# A nanobody against an EthD family reductase

Our target is an EthD family reductase from Sphingomonas, or possibly one domain of it. The site lies where helices meet strands, and it mixes hydrophobic side chains with charged ones.

Target sequence: MITVTITYPNVEGATFDWGYYQRVHLPMVGQKLSPFGLTMASVFRGVDTAGGGKPQFIAMCLLTFADEQSGRNAMESEGAGELGKDVAKFTNIQPVVQFNKPID

Starting nanobody: DVQLVESGGGVVQPGGSLRLSCVASGYSVSYFIMGWYRQAPGKEREKVAHIGLSGSTYYADSAKGRFTISRDESKNTVYLQMNSLRPEDTAAYYCRARPIFSGVEYWGQGTLVTVSS

Backbone model:
């Protein structure tokens, strides 16, 4: 199992169109990546820090795949390229993409 | 800024072999999905092969069994070994680099391969 995190840092001047993200981008994520064994997707809106300050991330998307190779294939696919291209439609933030494994 | 420079093209007889090289500058080739494309006169550019960040490879049907894509990170270079060349392989060959999860892509200037009897 592998979880891919796509995070949107709350940089100065950040804009984020939640409407487009939810209605257009996220369905496209499912469409393009489900053929690669996507088993779970969780998406979070940043609220604040523990100290009450601005969130460090505007949004976080967690995509879990059945195994490491499936997650890597998904993210290297032409469909993932189309998803990356679509980011400019809803945000000026450069997303950070990271591969993560369970610690056990 | 990424720059890609192809080399290794030339004139070869049918059945011959060539090795194309694509040297990258600005960033490591391991940060990109690296690919080879070709365009024959009067035709659209088509994918020949690619190598992903993890080293996984893809080949178009026309290239399977004859061509091998590989990567040498120490030289920041991607290769296309082309064996059993046919006249139909005559084209300009282009190197492409694309970051994961991105609409950005970089192209080289191309290197000409001519297969003629």
């Amino acid at each position: 199992m592998i979880t891919v995190t796509i995070t949107y840092p709350n940089v100065e001047g950040a804009t984020f169109d939640w409407g487009y993200y939810q209605r257009v981008h996220l369905p496209m994520v499912g469409q393009k990546l489900s053929p690669f064994g996507l088993t779970m997707a969780s998406v979070f809106r940043g609220v604040d820090t523990a100290g009450g300050g601005k969130p460090q991330f505007i949004a976080m998307c967690l995509l879990t795949f059945a195994d490491e190779q499936s997650g890597r294939n998904a993210m290297e696919s032409e469909g993932a390229g189309e998803l990356g291209k679509d980011v400019a439609k809803f945000t000026n933030i450069q997303p950070v993409v990271q591969f993560n494994k369970p610690i056990d | 800024d990424v720059q890609l420079v192809e080399s290794g093209g030339g004139v070869v007889q049918p059945g011959g072999s060539l090795r194309l090289s694509c040297v990258a500058s600005g960033y490591s080739v391991s940060y990109f999905i690296m690919g080879w494309y070709r365009q024959a006169p009067g035709k659209e550019r088509e994918k020949v092969a690619h190598i992903g960040l993890s080293g996984s490879t893809y080949y178009a049907d026309s290239a399977k069994g004859r061509f091998t894509i590989s990567r040498d990170e120490s030289k920041n270079t991607v290769y296309l070994q082309m064996n059993s060349l046919r006249p139909e392989d005559t084209a300009a060959y282009y190197c492409r680099a694309r970051p994961i999860f991105s609409g950005v892509e970089y192209w080289g200037q191309g290197t000409l391969v001519t297969v003629s009897s």

Numbering is sequential along each chain and follows no antibody scheme. All the structures are computed, so every binding effect is a prediction rather than a measurement.

At the start, the binder's F101, in CDR3, sits among the target's I6, M75, L83, G84, V87, P95 and V97, while its neighbor I100 rests on M75, E76 and F99. The binder's K47, R96 and R98 form salt bridges with the target's E78. Its I33 and L53 meet the target's E76, and its S56 hydrogen-bonds to Q69. Each trial makes one mutation in the working design, our best so far, and is compared with it.

## Trial 1: S54→R

The S54→R variant is predicted to bind more strongly. In CDR2, serine only grazes the target's Q69, R72 and E76. Arginine reaches E68 for a salt bridge and lies along R72, and the binder's Y37 gains a hydrogen bond to E78. These gains seem to outweigh having like charges close together, and R54 joins the working design.

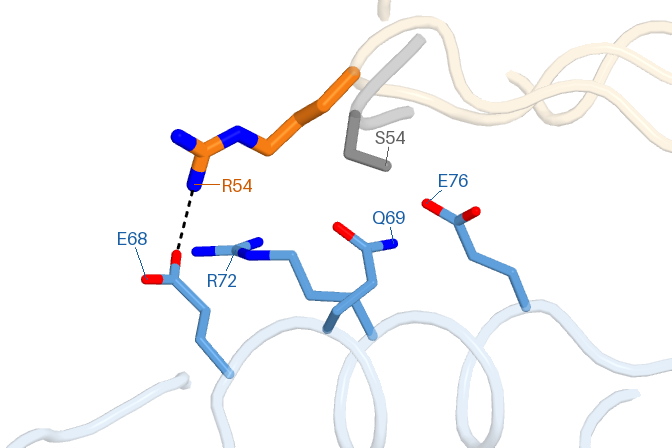
S54→R near the target's E68, Q69, R72 and E76, with the old side chain gray, the new one orange and target residues blue. Only one of the repeated predictions is pictured each time, with dashes for its possible hydrogen bonds; the text goes by what most predictions agree on, which may be fewer bonds.

## Trial 2: I100→T

For I100→T, predicted binding deteriorates sharply. Isoleucine rests against the target's M75 and F99, but with threonine the complex cannot be modeled reliably. A smaller, more polar side chain presumably covers that greasy surface poorly. We keep I100.

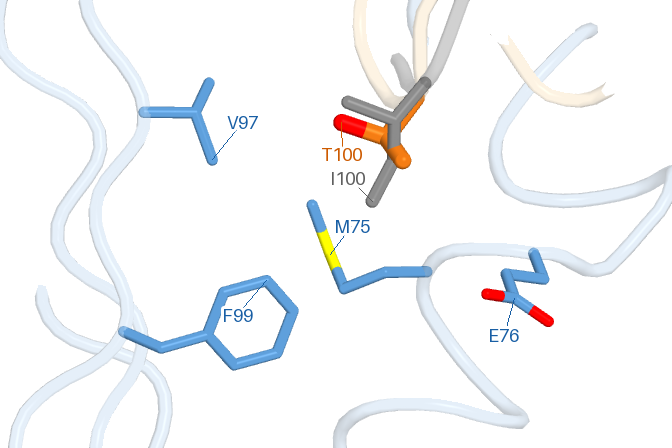
I100→T beside the target's M75, E76, V97 and F99.

## Trial 3: R96→D

With R96→D, binding is expected to decrease relative to the working design. This CDR3 arginine pairs with the target's E78. Aspartate finds no lasting partner, and the binder's R98 loses its own bridge to E78. An acid facing an acid is the likely trouble, so R96 stays.

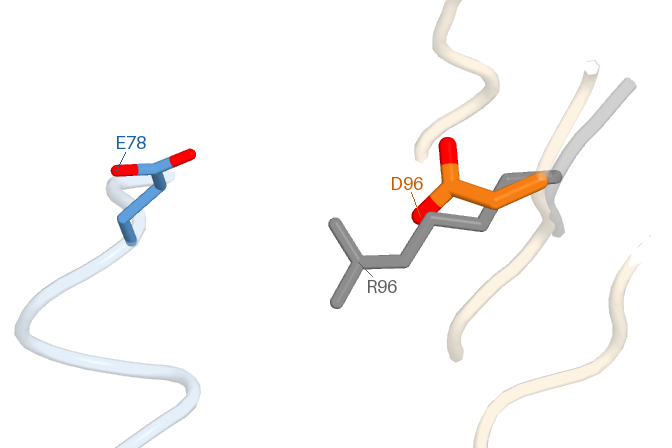
R96→D with the target's E78.

## Trial 4: G103→E

The G103→E variant is predicted to bind far less strongly. This CDR3 glycine just brushes the target's G84 and K85, and glutamate leaves no trustworthy model of the complex. You might expect an acid to suit the nearby lysine, but perhaps there is no room for a side chain. Glycine remains.

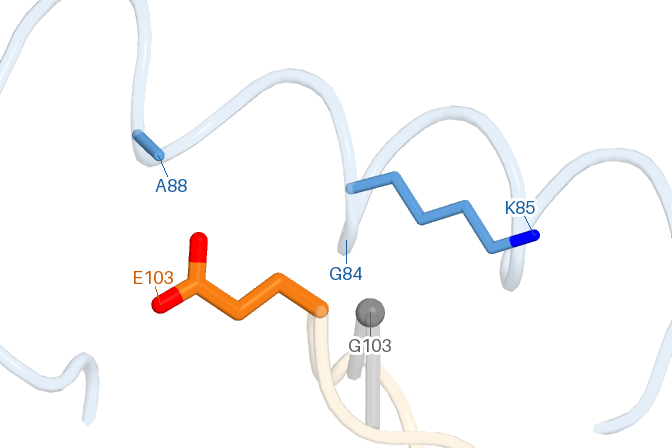
G103→E near the target's G84, K85 and A88.

## Trial 5: R54→Y

For R54→Y, modeled binding deteriorates. Tyrosine still lies against the target's R72 and removes the like-charge pairing, but it cannot make the salt bridge to E68. That suggests the bridge is worth more than the repulsion costs, and we keep arginine.

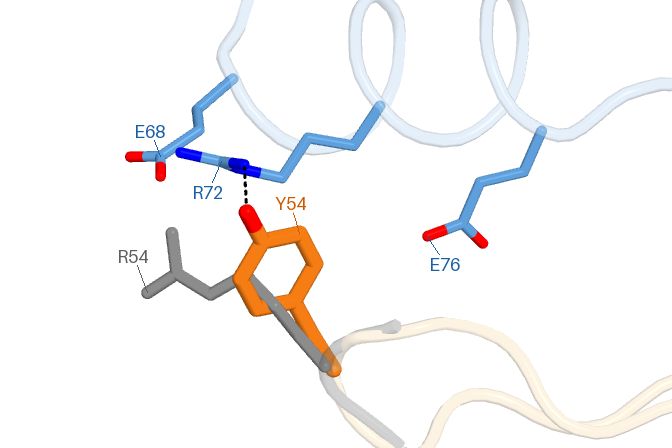
R54→Y beside the target's E68, R72 and E76.

## Trial 6: F101→L

Once we make F101→L, binding is expected to fall steeply. Phenylalanine fills the target's hydrophobic pocket around I6, M75, L83 and V97, whereas the leucine variant has no dependable placement. Leucine is hydrophobic too, so the ring's size and shape probably matter. We drop this mutation.

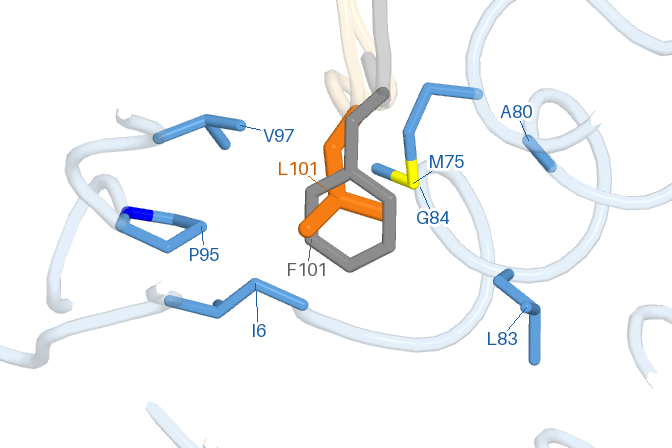
F101→L among the target's I6, M75, L83, P95 and V97.

## Trial 7: F101→W

The F101→W variant is predicted to bind less strongly. Tryptophan newly reaches the target's V29, L33 and A80, but gives up G84 and V87. The binder's R98 trades its E78 bridge for a hydrogen bond to the S77 backbone, its R96 nears the like-charged K85, and its S56 bonds to E76. The larger ring may unsettle the loop, and we leave it behind.

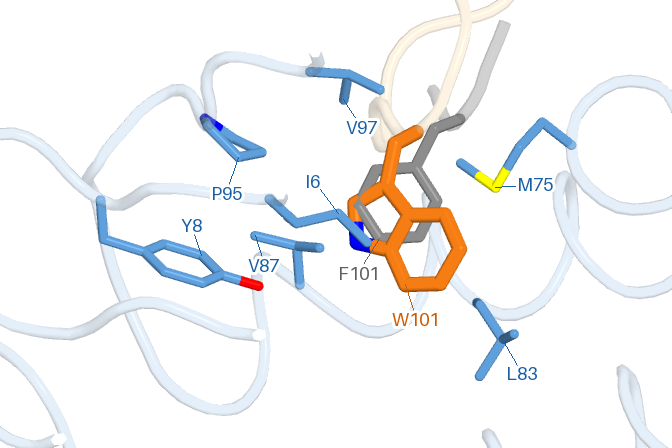
F101→W among the target's I6, Y8, M75, L83, V87 and V97.

## Trial 8: F101→Y

For F101→Y, predicted binding improves. Tyrosine keeps phenylalanine's pocket contacts except P95 and adds a hydrogen bond to the target's H25, which plausibly pays for burying a hydroxyl. The binder's G103 gains a backbone-to-backbone hydrogen bond with G84, and its R98 bonds to the S77 backbone, though R96 nears the positive K85. We carry Y101 forward.

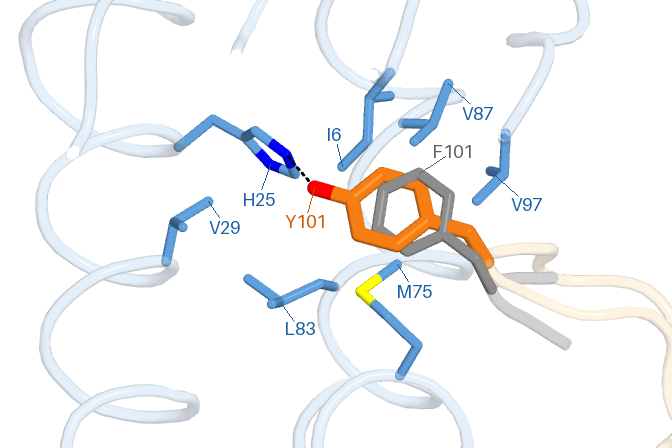
F101→Y among the target's I6, H25, M75, L83, V87 and V97.

## Trial 9: R54→Q

With R54→Q, binding is expected to drop far below that of the working design. Neutral glutamine loses the salt bridge to the target's E68 and hardly meets R72. It seems that a long polar side chain cannot stand in for arginine, so R54 stays.

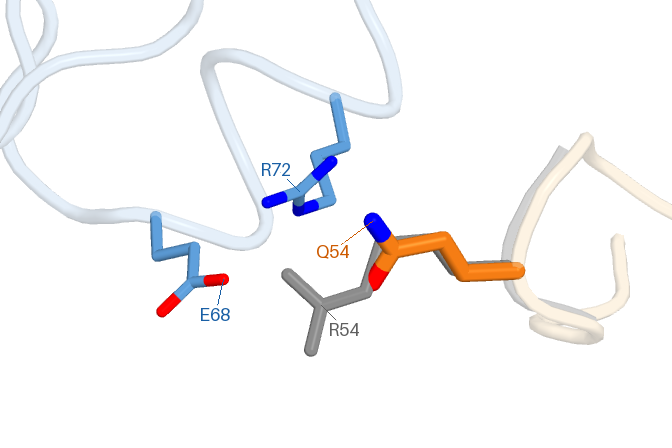
R54→Q with the target's E68 and R72.

## Trial 10: P99→R

The P99→R variant is predicted to bind more strongly. Neither residue at this CDR3 position keeps in touch with the target, so direct contacts do not explain the gain. Nearby, the binder's I100 now leans on E76 and its Y101 on H25. Replacing a rigid proline may let the loop settle better, or the added charge may suit this acidic region. R99 enters the working design.

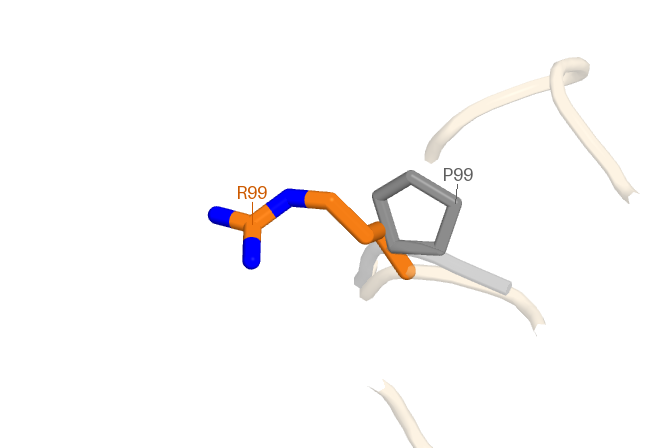
P99→R in the binder, with no target residue close enough to draw.

## Trial 11: R54→W

For R54→W, computed binding weakens. Tryptophan spreads across the target's R72, E76 and F99 but gives up the salt bridge to E68. As with tyrosine, an aromatic surface apparently fails to replace the charge pair. We keep R54.

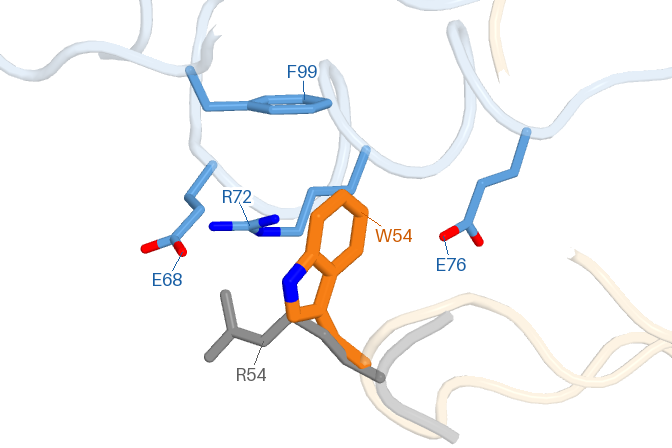
R54→W beside the target's E68, R72, E76 and F99.

## Trial 12: I33→N

Once I33→N is made, binding is expected to decline sharply. In CDR1, isoleucine presses against the target's E76, which asparagine scarcely reaches. The binder's I100 also loses the target's F99, while R98 picks up G81 and R96 moves away from K85. Even a glutamate has a nonpolar stem, and isoleucine probably suits it better. I33 stays.

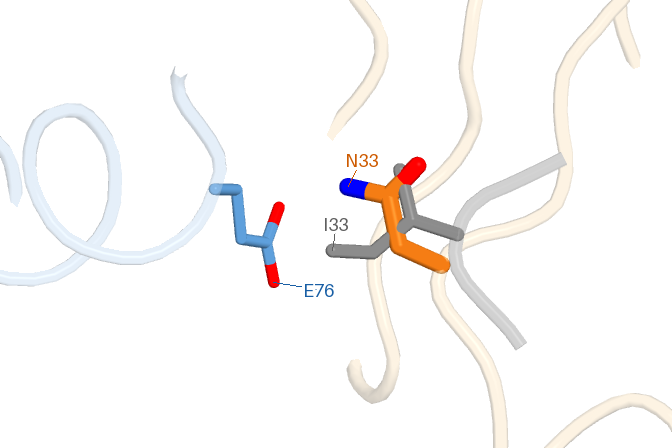
I33→N with the target's E76.

## Trial 13: Y101→E

The Y101→E variant is predicted to bind much less strongly. Glutamate loses the hydrogen bond to the target's H25 and, of the whole pocket, retains only V97. The binder's R98 leaves E78 for G81 and the M75 backbone, and its H50 meets E76 as I100 lets go. A charge is likely costly in such a hydrophobic place, so we keep tyrosine.

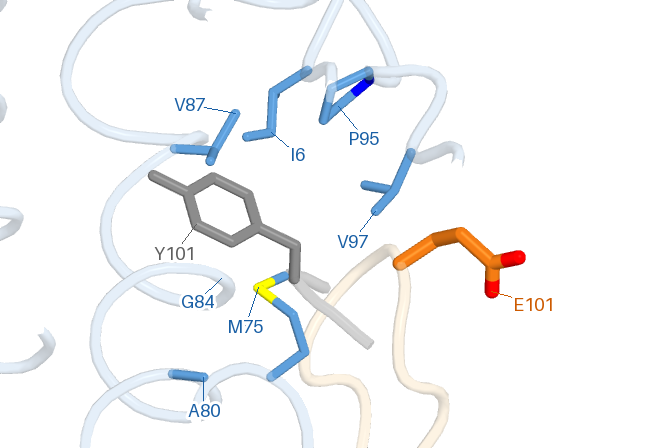
Y101→E among the target's I6, M75, V87, P95 and V97.

## Trial 14: G52→R

For G52→R, predicted binding suffers badly. This CDR2 glycine lies at the edge of contact with the target's E76. Arginine might seem a natural partner for that acid, yet no reliable complex emerges. Crowding is a possible reason, and G52 stays.

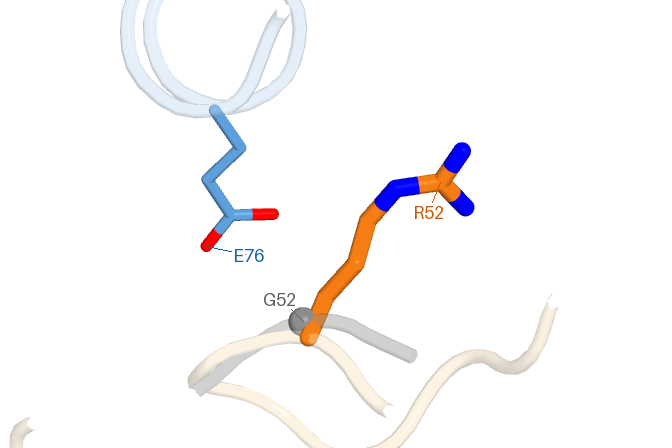
G52→R with the target's E76.

## Trial 15: R54→S

With R54→S, a return to the starting residue, binding is expected to decrease. Serine loses the bridge to the target's E68 and only skims R72 and E76, so arginine still appears useful alongside Y101 and R99, and we keep it. The contacts do not explain why glutamine's predicted loss is larger than serine's.

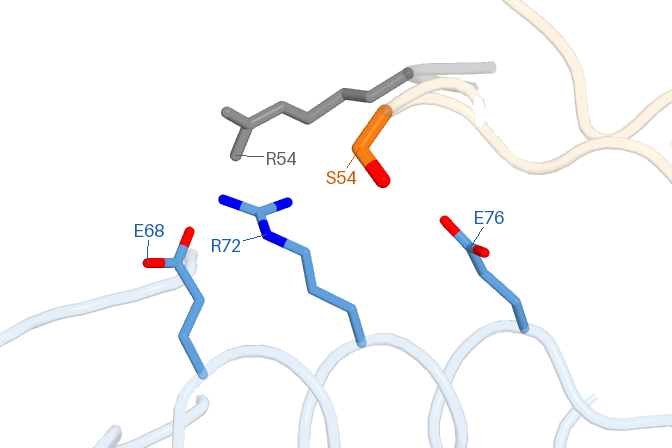
R54→S near the target's E68, R72 and E76.

## Trial 16: I33→K

The I33→K variant is predicted to bind far more weakly. Isoleucine sits against the target's E76, and with lysine the model cannot place the binder with any certainty. Taken with asparagine, this suggests a need for compact hydrophobic bulk, despite the acids nearby. We retain I33.

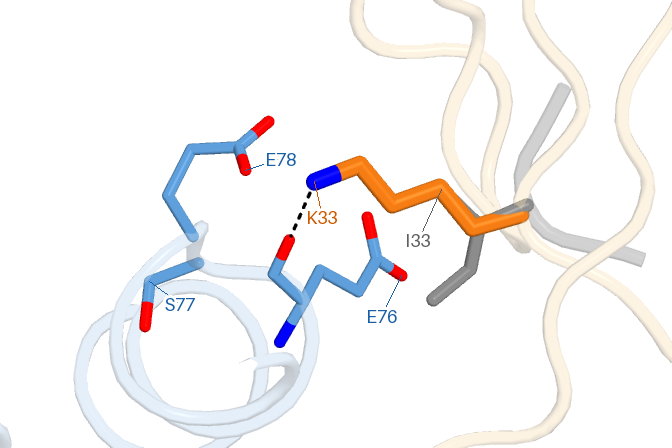
I33→K near the target's E76, S77 and E78.

## Trial 17: R96→D

For R96→D, now in a design carrying Y101 and R99, predicted binding again deteriorates. Aspartate removes the like-charge pairing with the target's K85, which the binder's E105 now touches. But position 96 loses E78, as do the binder's Y37 and R98, and R98 also releases the S77 backbone. The network around E78 seems to matter more than that repulsion, so R96 stays.

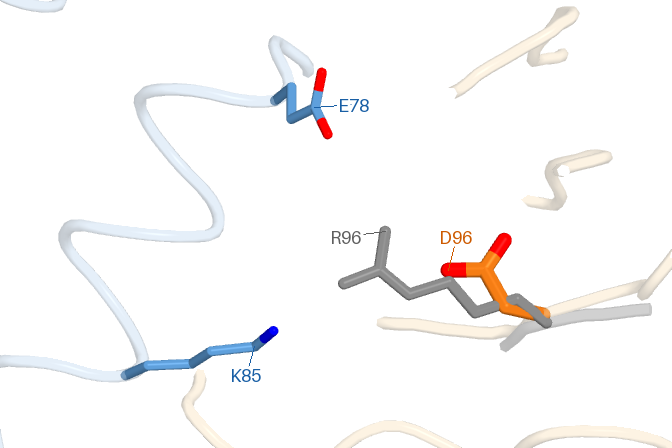
R96→D with the target's E78 and K85.

## Trial 18: Y101→L

Once we make Y101→L, binding is expected to decrease relative to the working design. This time leucine does settle against the target's I6, M75, L83 and V97. However, it misses V87 and H25, and the binder's R98 loses its bond to the S77 backbone. Leucine probably underfills the pocket, and it has no hydroxyl to offer H25. Tyrosine stays.

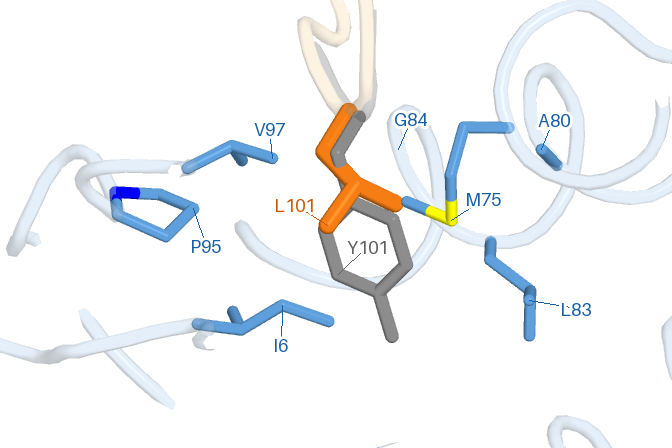
Y101→L among the target's I6, M75, L83, P95 and V97.

## The resulting design

The best design overall carries S54→R, F101→Y and P99→R. It is predicted to bind far more strongly than the starting nanobody, and its interface is modeled with confidence.

Final sequence: DVQLVESGGGVVQPGGSLRLSCVASGYSVSYFIMGWYRQAPGKEREKVAHIGLRGSTYYADSAKGRFTISRDESKNTVYLQMNSLRPEDTAAYYCRARRIYSGVEYWGQGTLVTVSS

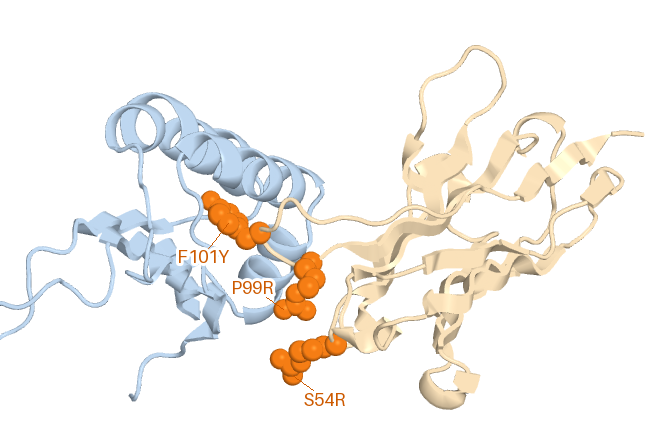
The final complex, with the target pale blue, the binder pale orange and side chains that differ from the start as orange spheres.

## What this target wants

The predictions favor an aromatic ring at binder position 101, filling the target's pocket of I6, M75, L83, V87 and V97. Tyrosine does best and also hydrogen-bonds to H25, while leucine appears too small, tryptophan too large and glutamate too polar. They also favor isoleucine over the polar alternatives tried at binder positions 100 and 33, the first against the target's M75 and F99 and the second against E76.

Around that core, the models favor well-placed positive charge. The binder's K47, R96 and R98, helped by Y37, surround the target's E78, and R54 pairs with E68 even at the price of lying beside R72. Arginine also does better than proline at binder position 99, without a direct contact.

What should we avoid? The predictions argue against an acid at binder position 96, a neutral residue at 54, and large charged replacements for the glycines at 52 and 103, the latter bonded through its backbone to the target's G84. An opposite charge nearby on the target is not reason enough for a mutation, because the new side chain also has to fit.